The target is a DUF559 domain-containing protein from Pseudomonadota.

Target sequence: MRHPHRERARRLRREQTPAEARLWARLRGRKLHGAKFRRQVPVGPFIADFLCKDLSLVIEADGGQHGDQEDYDARRTAWLEAEGFQVLRFWNHDVLTEIDTVMEVIGAAVHYAQLARLES

Starting nanobody, numbered sequentially along the chain: QVQLQESGGGLVQAGGSLRLSCTTSGFDFLLLSGSWFRQAPGEEREFVGRIDGVGRRTRYADSVKGRFTISRDNAKNTFYLQMNSLKTEDTAVYYCAAEVALTKEEYWGQGTQVTVSS

This is the structural model for those sequences.
């Protein structure tokens, strides 16, 4: 069980990063196509930065990747996807410098997921 | 079903430049990541480069780094491959591929020939 401390550290973290704060300001209050996002949501052994449960959509802000972090992130994503979640990841730098573009991508994903559920 | 159409291939002298285009349809372009691959006769398909996410995450094969640049134009639903300082070794059929971010489904164009003469 590699990297259990990383998830525990995320769970104990009390403050959002600046990137997470920027995303939350845009996602909270159903501002994005009426979708309900929650932050810091436990999902199995992991904690999602932001989750829209109705759409099974996870949004993650990421500070960077190194060797063993890459392996951990791959396993995390594989687990979430196996449970039916879709995961979008953005670099913290992109969130902080290109927030409007990041939100356009998230908005497209929300809209696509909403349409897919109506057509099913 | 994402449809991809490459264009811009052709004959060019070594040291020259070409820009390939890959126009997409049938899906929301904002949810697509784009990659370029190439294949010379008798060779396996080789990764060239990829543009990801917001359009600011790019990565390139070592053989083309510094010479090729991938970009995207969201208003035109198009990925580009700018190829500079072309070498005869760059002669190949170039393929555009797109990956849907949410499903990981992968779609391929039919390819465009690039021939670099000495």

Every structure and binding outcome here is a computed prediction, not a measurement.

Is F27I with V54Q predicted to improve binding, or is it a liability? It is a serious liability. In the starting binder, Phe27 of CDR1 rests on the target's Tyr112, while Val54 of CDR2 nestles among target residues Phe90, Asp94, Thr101 and Val102. The mutant has no reliable pose. A polar glutamine plausibly suits that largely nonpolar patch poorly, though the two mutations are not tested separately. The start remains the running best.

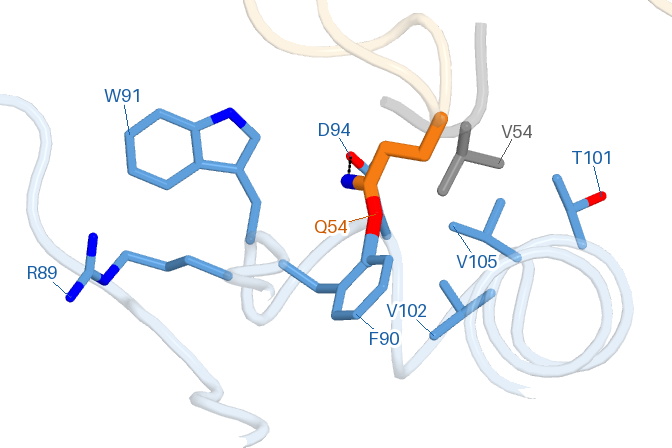
V54Q near Phe90, Thr101 and Val102, with the old side chain gray, the new one orange and these target residues blue. Only one of the repeated predictions is pictured each time, with dashes for its possible hydrogen bonds; the text follows the consensus of the predictions, so the two can differ.

Would L30R with D52N likely compromise the binder's hold? Unlikely; the predicted hold stays about the same. Binder Leu30 touches target Glu104 and Ala108, whereas arginine keeps only Glu104. Neither aspartate nor asparagine at binder position 52 makes a lasting contact. Elsewhere, binder Val54 picks up target Val105, and binder Arg56 loses its salt bridge to target Asp94. Gains and losses may cancel, and neither mutation is kept.

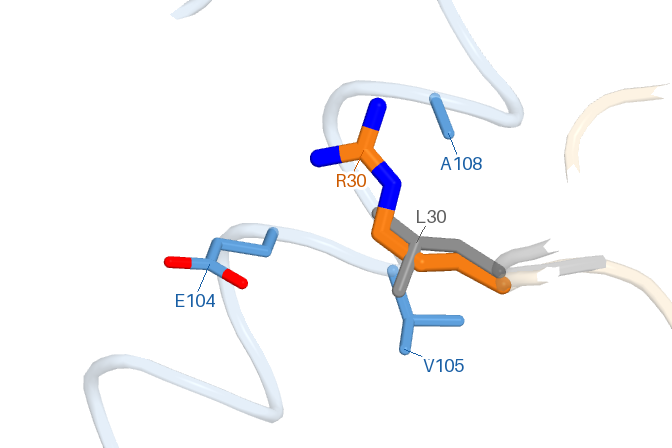
L30R beside target residues Glu104, Val105 and Ala108.

Is the variant with R57L and L102S predicted to be the better binder? No, it is predicted to be far worse. Binder Arg57 lies against target Trp91, and Leu102 in CDR3 meets target Gln86, Ala109 and Tyr112. With both replaced, the binder cannot be placed with confidence. Small, polar serine probably cannot cover the surface that leucine does, but either mutation could contribute.

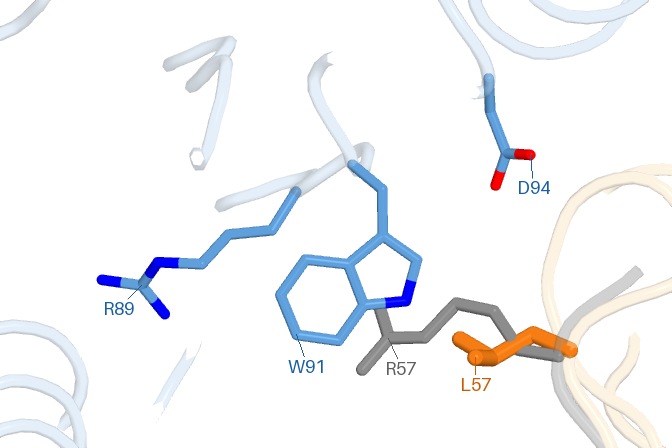
R57L overlaid on the earlier design's pose, with target Arg89, Trp91 and Asp94.

What do L30D, R56Y and R57G do to predicted binding? They weaken it greatly, leaving no trustworthy pose. The binder gives up Arg56, which forms salt bridges with target Asp94 and Glu98, and Arg57, which leans on target Trp91. Aspartate also replaces a leucine that touches target Glu104. Removing positive charge and adding negative charge probably suits this acidic surface badly.

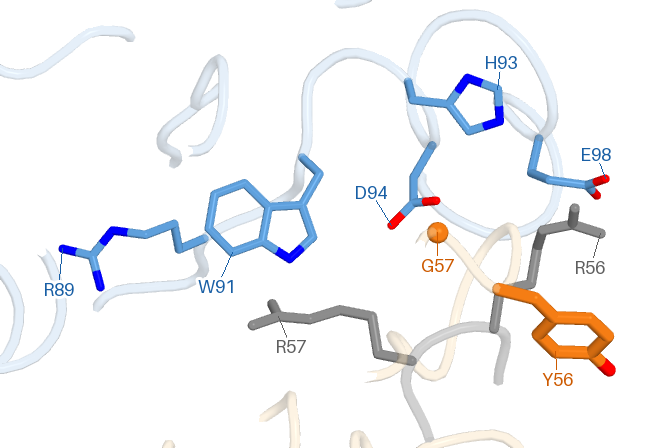
R56Y and R57G with target Trp91, Asp94 and Glu98.

Are R56T and E105P expected to weaken or strengthen binding? They weaken it in the prediction. Threonine cannot reproduce the salt bridges from binder Arg56 to target Asp94 and Glu98. Binder Glu105 has no consistent target contact, but proline restricts the backbone and might distort CDR3. The pose is too uncertain to settle the cause.

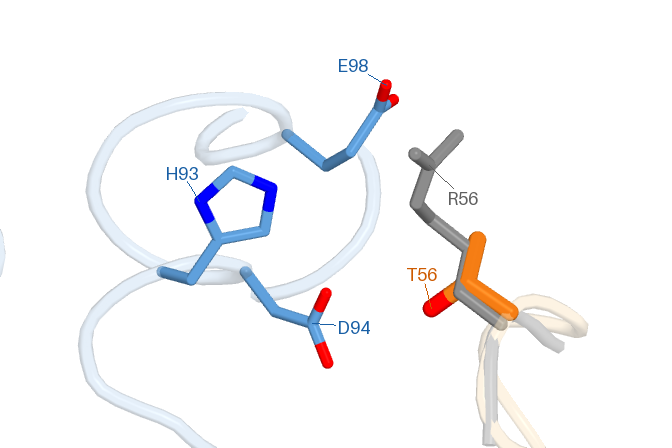
R56T overlaid on the earlier design's pose, with target His93, Asp94 and Glu98.

Does R56K with L102V improve binding, or is it a liability? It is a predicted liability, with no dependable pose. Lysine keeps the charge facing target Asp94 and Glu98 but lacks arginine's broad hydrogen-bonding group. Valine stays hydrophobic but has less reach than leucine toward target Ala109 and Tyr112. Preserving chemical class, it seems, is not always enough.

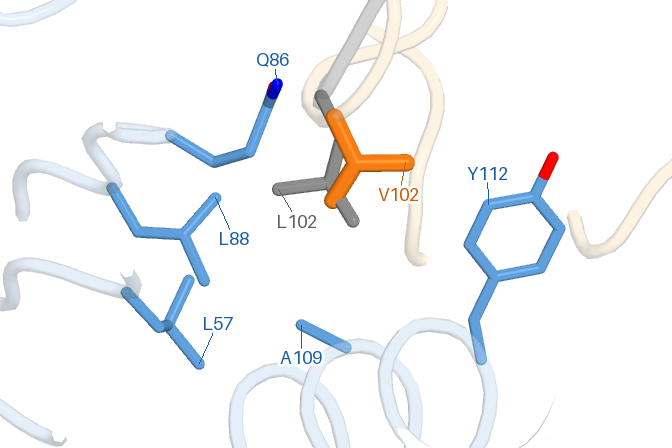
L102V among target Gln86, Leu88, Ala109 and Tyr112.

Would R56T with R57F likely compromise the hold on the target? Unlikely; the hold is predicted to tighten. Binder Thr56 trades arginine's salt bridges for a hydrogen bond to target Asp94 and still touches target Glu98. Binder Phe57 takes over arginine's contact with target Trp91, a reasonable partner for an aromatic ring. This suggests that the salt bridges are dispensable and that E105P may explain the earlier setback with R56T. This design becomes the running best.

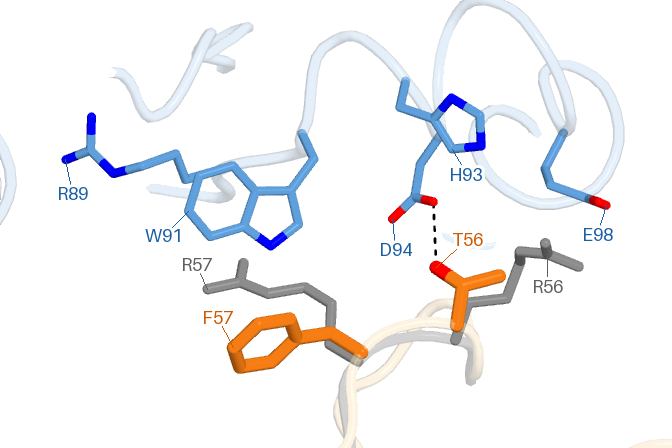
R56T and R57F with target Trp91, Asp94 and Glu98.

Is the variant with D28S and L31Y predicted to bind better? No, far worse. Binder Asp28 only grazes target Ala108, but binder Leu31 fits against Ala108, Ala109 and Tyr112 on a target helix. The mutant finds no convincing pose. Alanines let a partner approach closely, so a bulky tyrosine may lack room, although D28S cannot be cleared of blame.

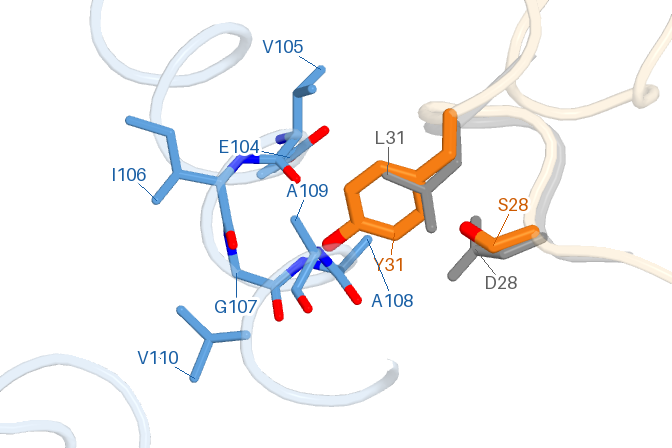
L31Y and D28S overlaid on the earlier design's pose, near target Val105, Ala108 and Ala109.

What do F27I and A101I do to binding? They are predicted to strengthen it. In CDR3, Ala101 hardly reaches target Leu88, while isoleucine settles against it. Binder Ile27, meanwhile, retains only a trace of phenylalanine's contact with target Tyr112. The added hydrophobic packing at 101 is the likelier source of the gain, though it is not isolated. Both mutations join the running best.

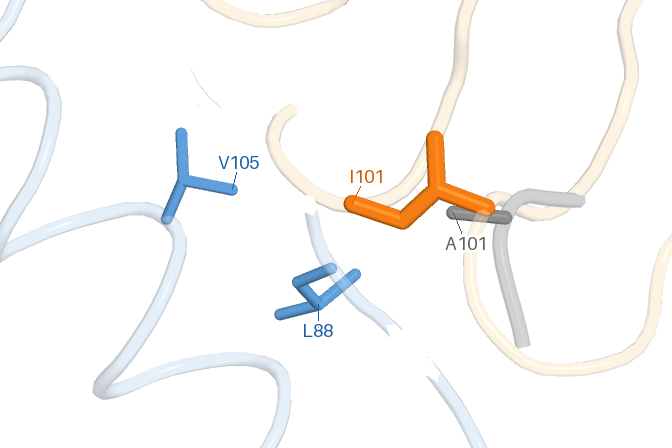
A101I with target Leu88 and Val105.

Do G53L and F57R weaken or strengthen binding? They strengthen it, by prediction. Binder Gly53 scarcely meets target Val105, and leucine supplies a nonpolar side chain to rest there. The restored binder Arg57 keeps contact with target Trp91, so a ring is apparently unnecessary. In CDR3, Thr103 gains target Tyr112 as Leu102 lets go of target Leu88. Both mutations are carried forward.

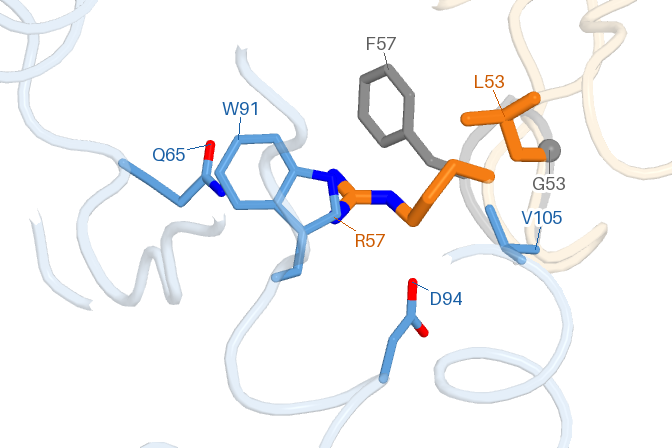
F57R and G53L with target Trp91, Asp94 and Val105.

Is D28F with T56Y expected to improve binding, or is it a liability? It is a large liability. Binder Phe28 reaches target Ala108 and His111, well beyond aspartate's glancing touch, but binder Tyr56 loses threonine's hydrogen bond to target Asp94 and finds no stable partner. Binder Arg57 leaves target Trp91 for a salt bridge with Asp94, and binder Leu30 slips off target Ala108. The disturbance in CDR2 probably outweighs the added contacts.

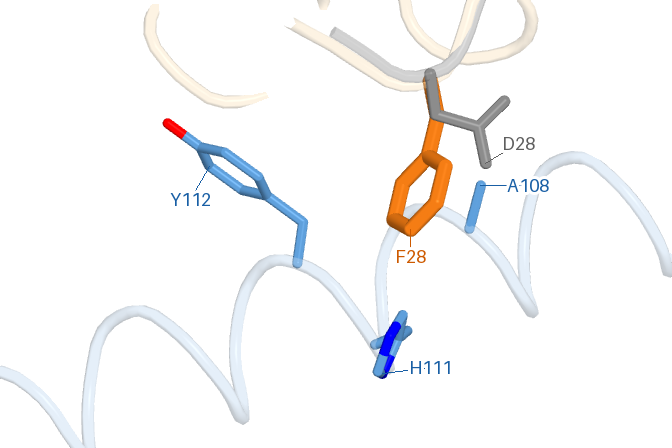
D28F beside target Ala108, His111 and Tyr112.

Would V54I with L102I likely loosen the binder's grip? Unlikely; the computed grip is much the same. Binder Ile54 keeps valine's contacts and adds target Val102. Binder Ile102 still meets target Gln86, Ala109 and Tyr112, though the backbone hydrogen bond to Gln86 disappears. Both sites seem to tolerate isoleucine, and the running best is unchanged.

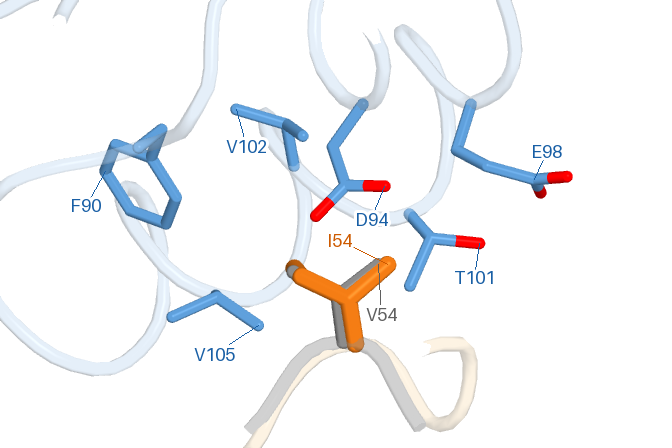
V54I among target Phe90, Asp94, Thr101 and Val102.

Is the variant with I27F, L53P and V100N predicted to be the better binder? No, it is predicted comparable. Binder position 27 touches target Tyr112 with either residue, and proline at 53 preserves leucine's contact with target Val105. Binder Asn100 just brushes Tyr112, where valine has no regular contact, and binder Leu30 loses target Ala108. With the main packing intact, a tie is plausible, and none of these mutations is kept.

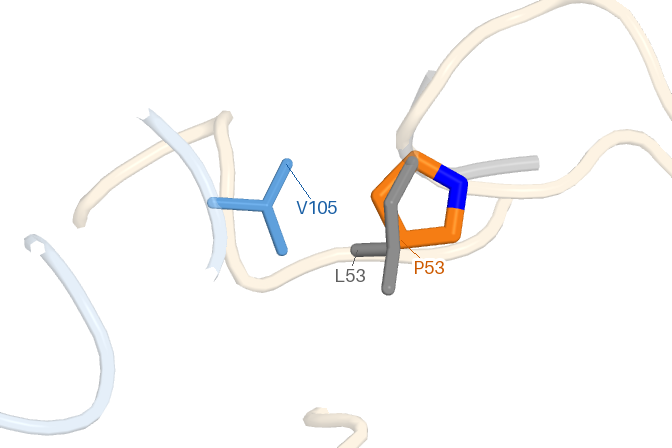
L53P beside target Val105.

What do D28M and R57M do to modelled binding? They weaken it. Binder Met28 spreads over target Ala108, His111 and Tyr112, far more surface than aspartate covers, and binder Met57 stays on target Trp91. Binder Val54, however, loses target Thr101. These contacts do not clearly explain the decline, but they show that touching more of the target need not raise a design's rank.

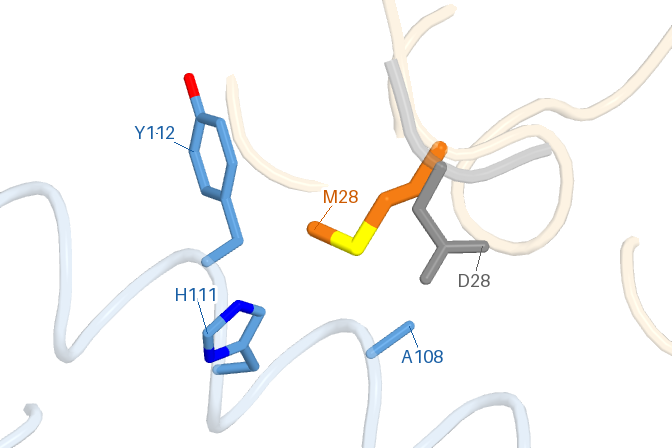
D28M with target Ala108, His111 and Tyr112.

Do L31T and T56R weaken or strengthen binding? They are predicted to weaken it sharply, and the pose becomes unreliable. Threonine at 31 offers less nonpolar surface than leucine to target Ala108, Ala109 and Tyr112. Arginine at 56 replaces the threonine that hydrogen bonds to target Asp94. Since the starting binder accommodates Arg56, suspicion falls more on L31T, without proof.

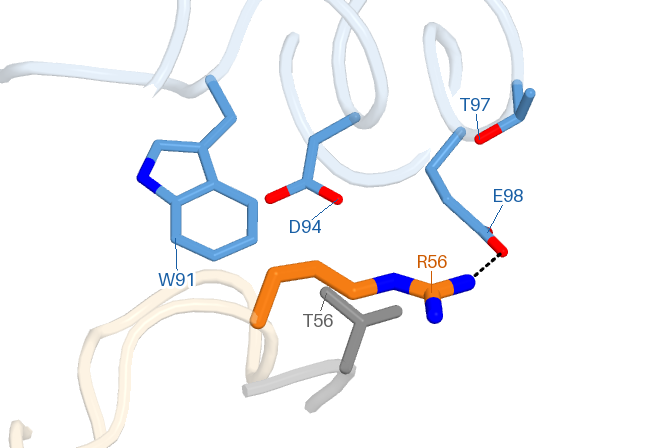
T56R near target Trp91, Asp94 and Glu98.

Do L30R, L53A and L102I improve binding, or are they a liability? They improve predicted binding. Binder Arg30 keeps leucine's contacts with target Glu104 and Ala108, drops target Val105, and brings positive charge near the glutamate. Binder Ala53 still reaches Val105. Binder Ile102 retains leucine's packing without the backbone hydrogen bond to target Gln86, and binder Val54 gains target Val102. Better charge matching or a closer fit may help, but no single mutation can claim the credit. All three enter the running best.

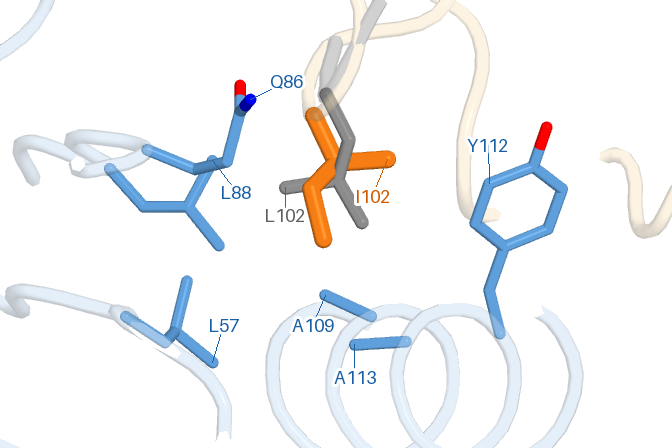
L102I among target Gln86, Leu88, Ala109 and Tyr112.

Would D28V, A53L and T56Y likely compromise the hold? Yes, severely, according to the prediction. Binder Tyr56 forfeits the hydrogen bond to target Asp94, binder Leu53 loses alanine's contact with target Val105, and both merely skim target Thr101. Binder Val28 now rests on target Ala108, while binder Arg30 leaves it and forms a salt bridge with target Glu104. Leu53 is tolerated in earlier designs, so tyrosine is the stronger suspect.

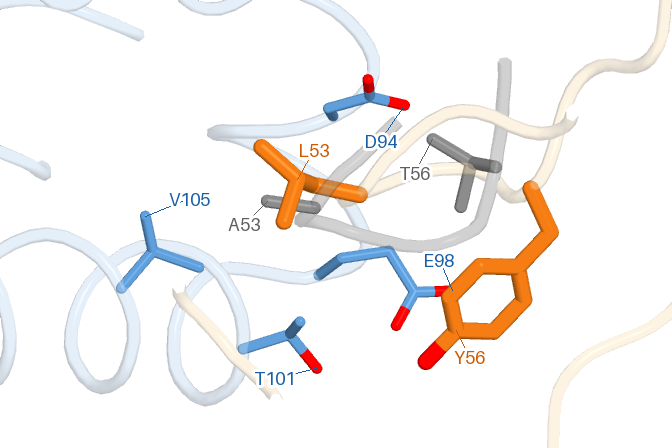
T56Y and A53L with target Asp94, Glu98, Thr101 and Val105.

Is the variant with V54F and E105V predicted to be the better binder? No, it is predicted to be much worse. Binder Phe54 touches the same target residues as valine, but the surroundings shift. Binder Arg30 loses target Glu104, binder Leu31 loses target Ala109, and binder Arg57 approaches the like-charged target Arg89. New polar bonds to target Trp91 and Asp62 apparently do not compensate. Binder position 105 loses only a faint touch on target Tyr112, so the likelier cause is the large ring displacing the binder.

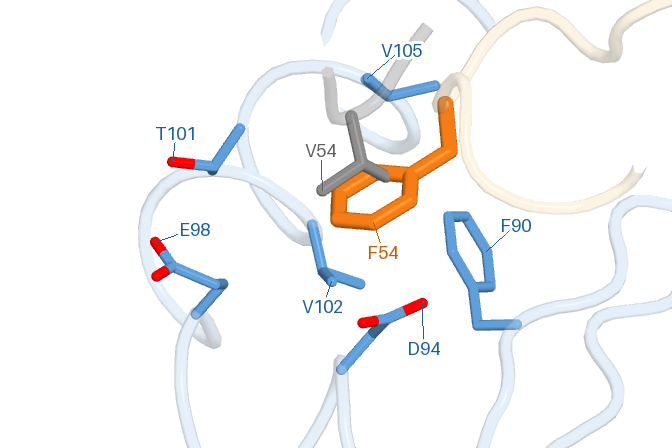
V54F among target Phe90, Asp94, Thr101 and Val102.

The best design overall carries F27I, L30R, G53A, R56T, A101I and L102I. It ranks far above the start, and its interface is predicted with confidence.

Final sequence: QVQLQESGGGLVQAGGSLRLSCTTSGIDFRLLSGSWFRQAPGEEREFVGRIDAVGTRTRYADSVKGRFTISRDNAKNTFYLQMNSLKTEDTAVYYCAAEVIITKEEYWGQGTQVTVSS

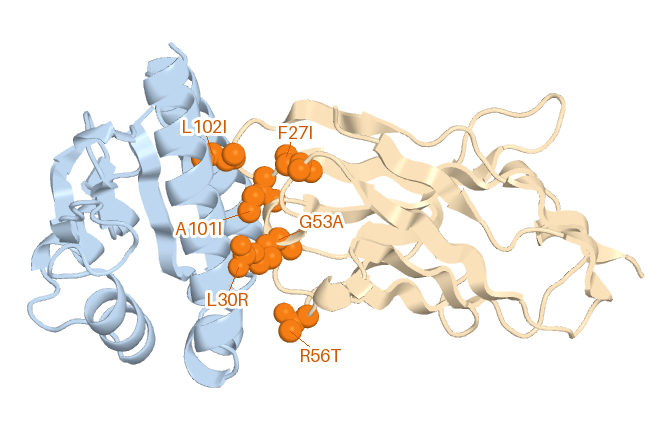
The whole final complex, with the target pale blue, the binder pale orange and side chains that differ from the start as orange spheres.

So what does this target want from a binder? The predictions favor aliphatic side chains of moderate size. Binder Leu31 covers target Ala108, Ala109 and Tyr112, and valine or isoleucine at binder position 54 fits beside target Phe90, Thr101 and Val102. In CDR3, Ile101 reaches target Leu88, while leucine or isoleucine at 102 spans target Gln86, Ala109 and Tyr112. Binder position 53 does well with a nonpolar group against target Val105, and alanine appears sufficient.

Around this core, the favored binder has Thr56 hydrogen bonding to target Asp94, Arg57 lying on target Trp91, and Arg30 beside target Glu104, though good designs also carry Phe57 or Leu30. Binder Asp52 remains close to target Asp94, a possible repulsion.

Because the mutations come in groups, the warnings are inferences. The predictions disfavor designs with tyrosine or threonine at binder position 31, glutamine or phenylalanine at 54, tyrosine at 56, or a smaller residue at 102. Above all, they favor preserving the snug central fit over adding contacts at position 28 or new salt bridges at its expense.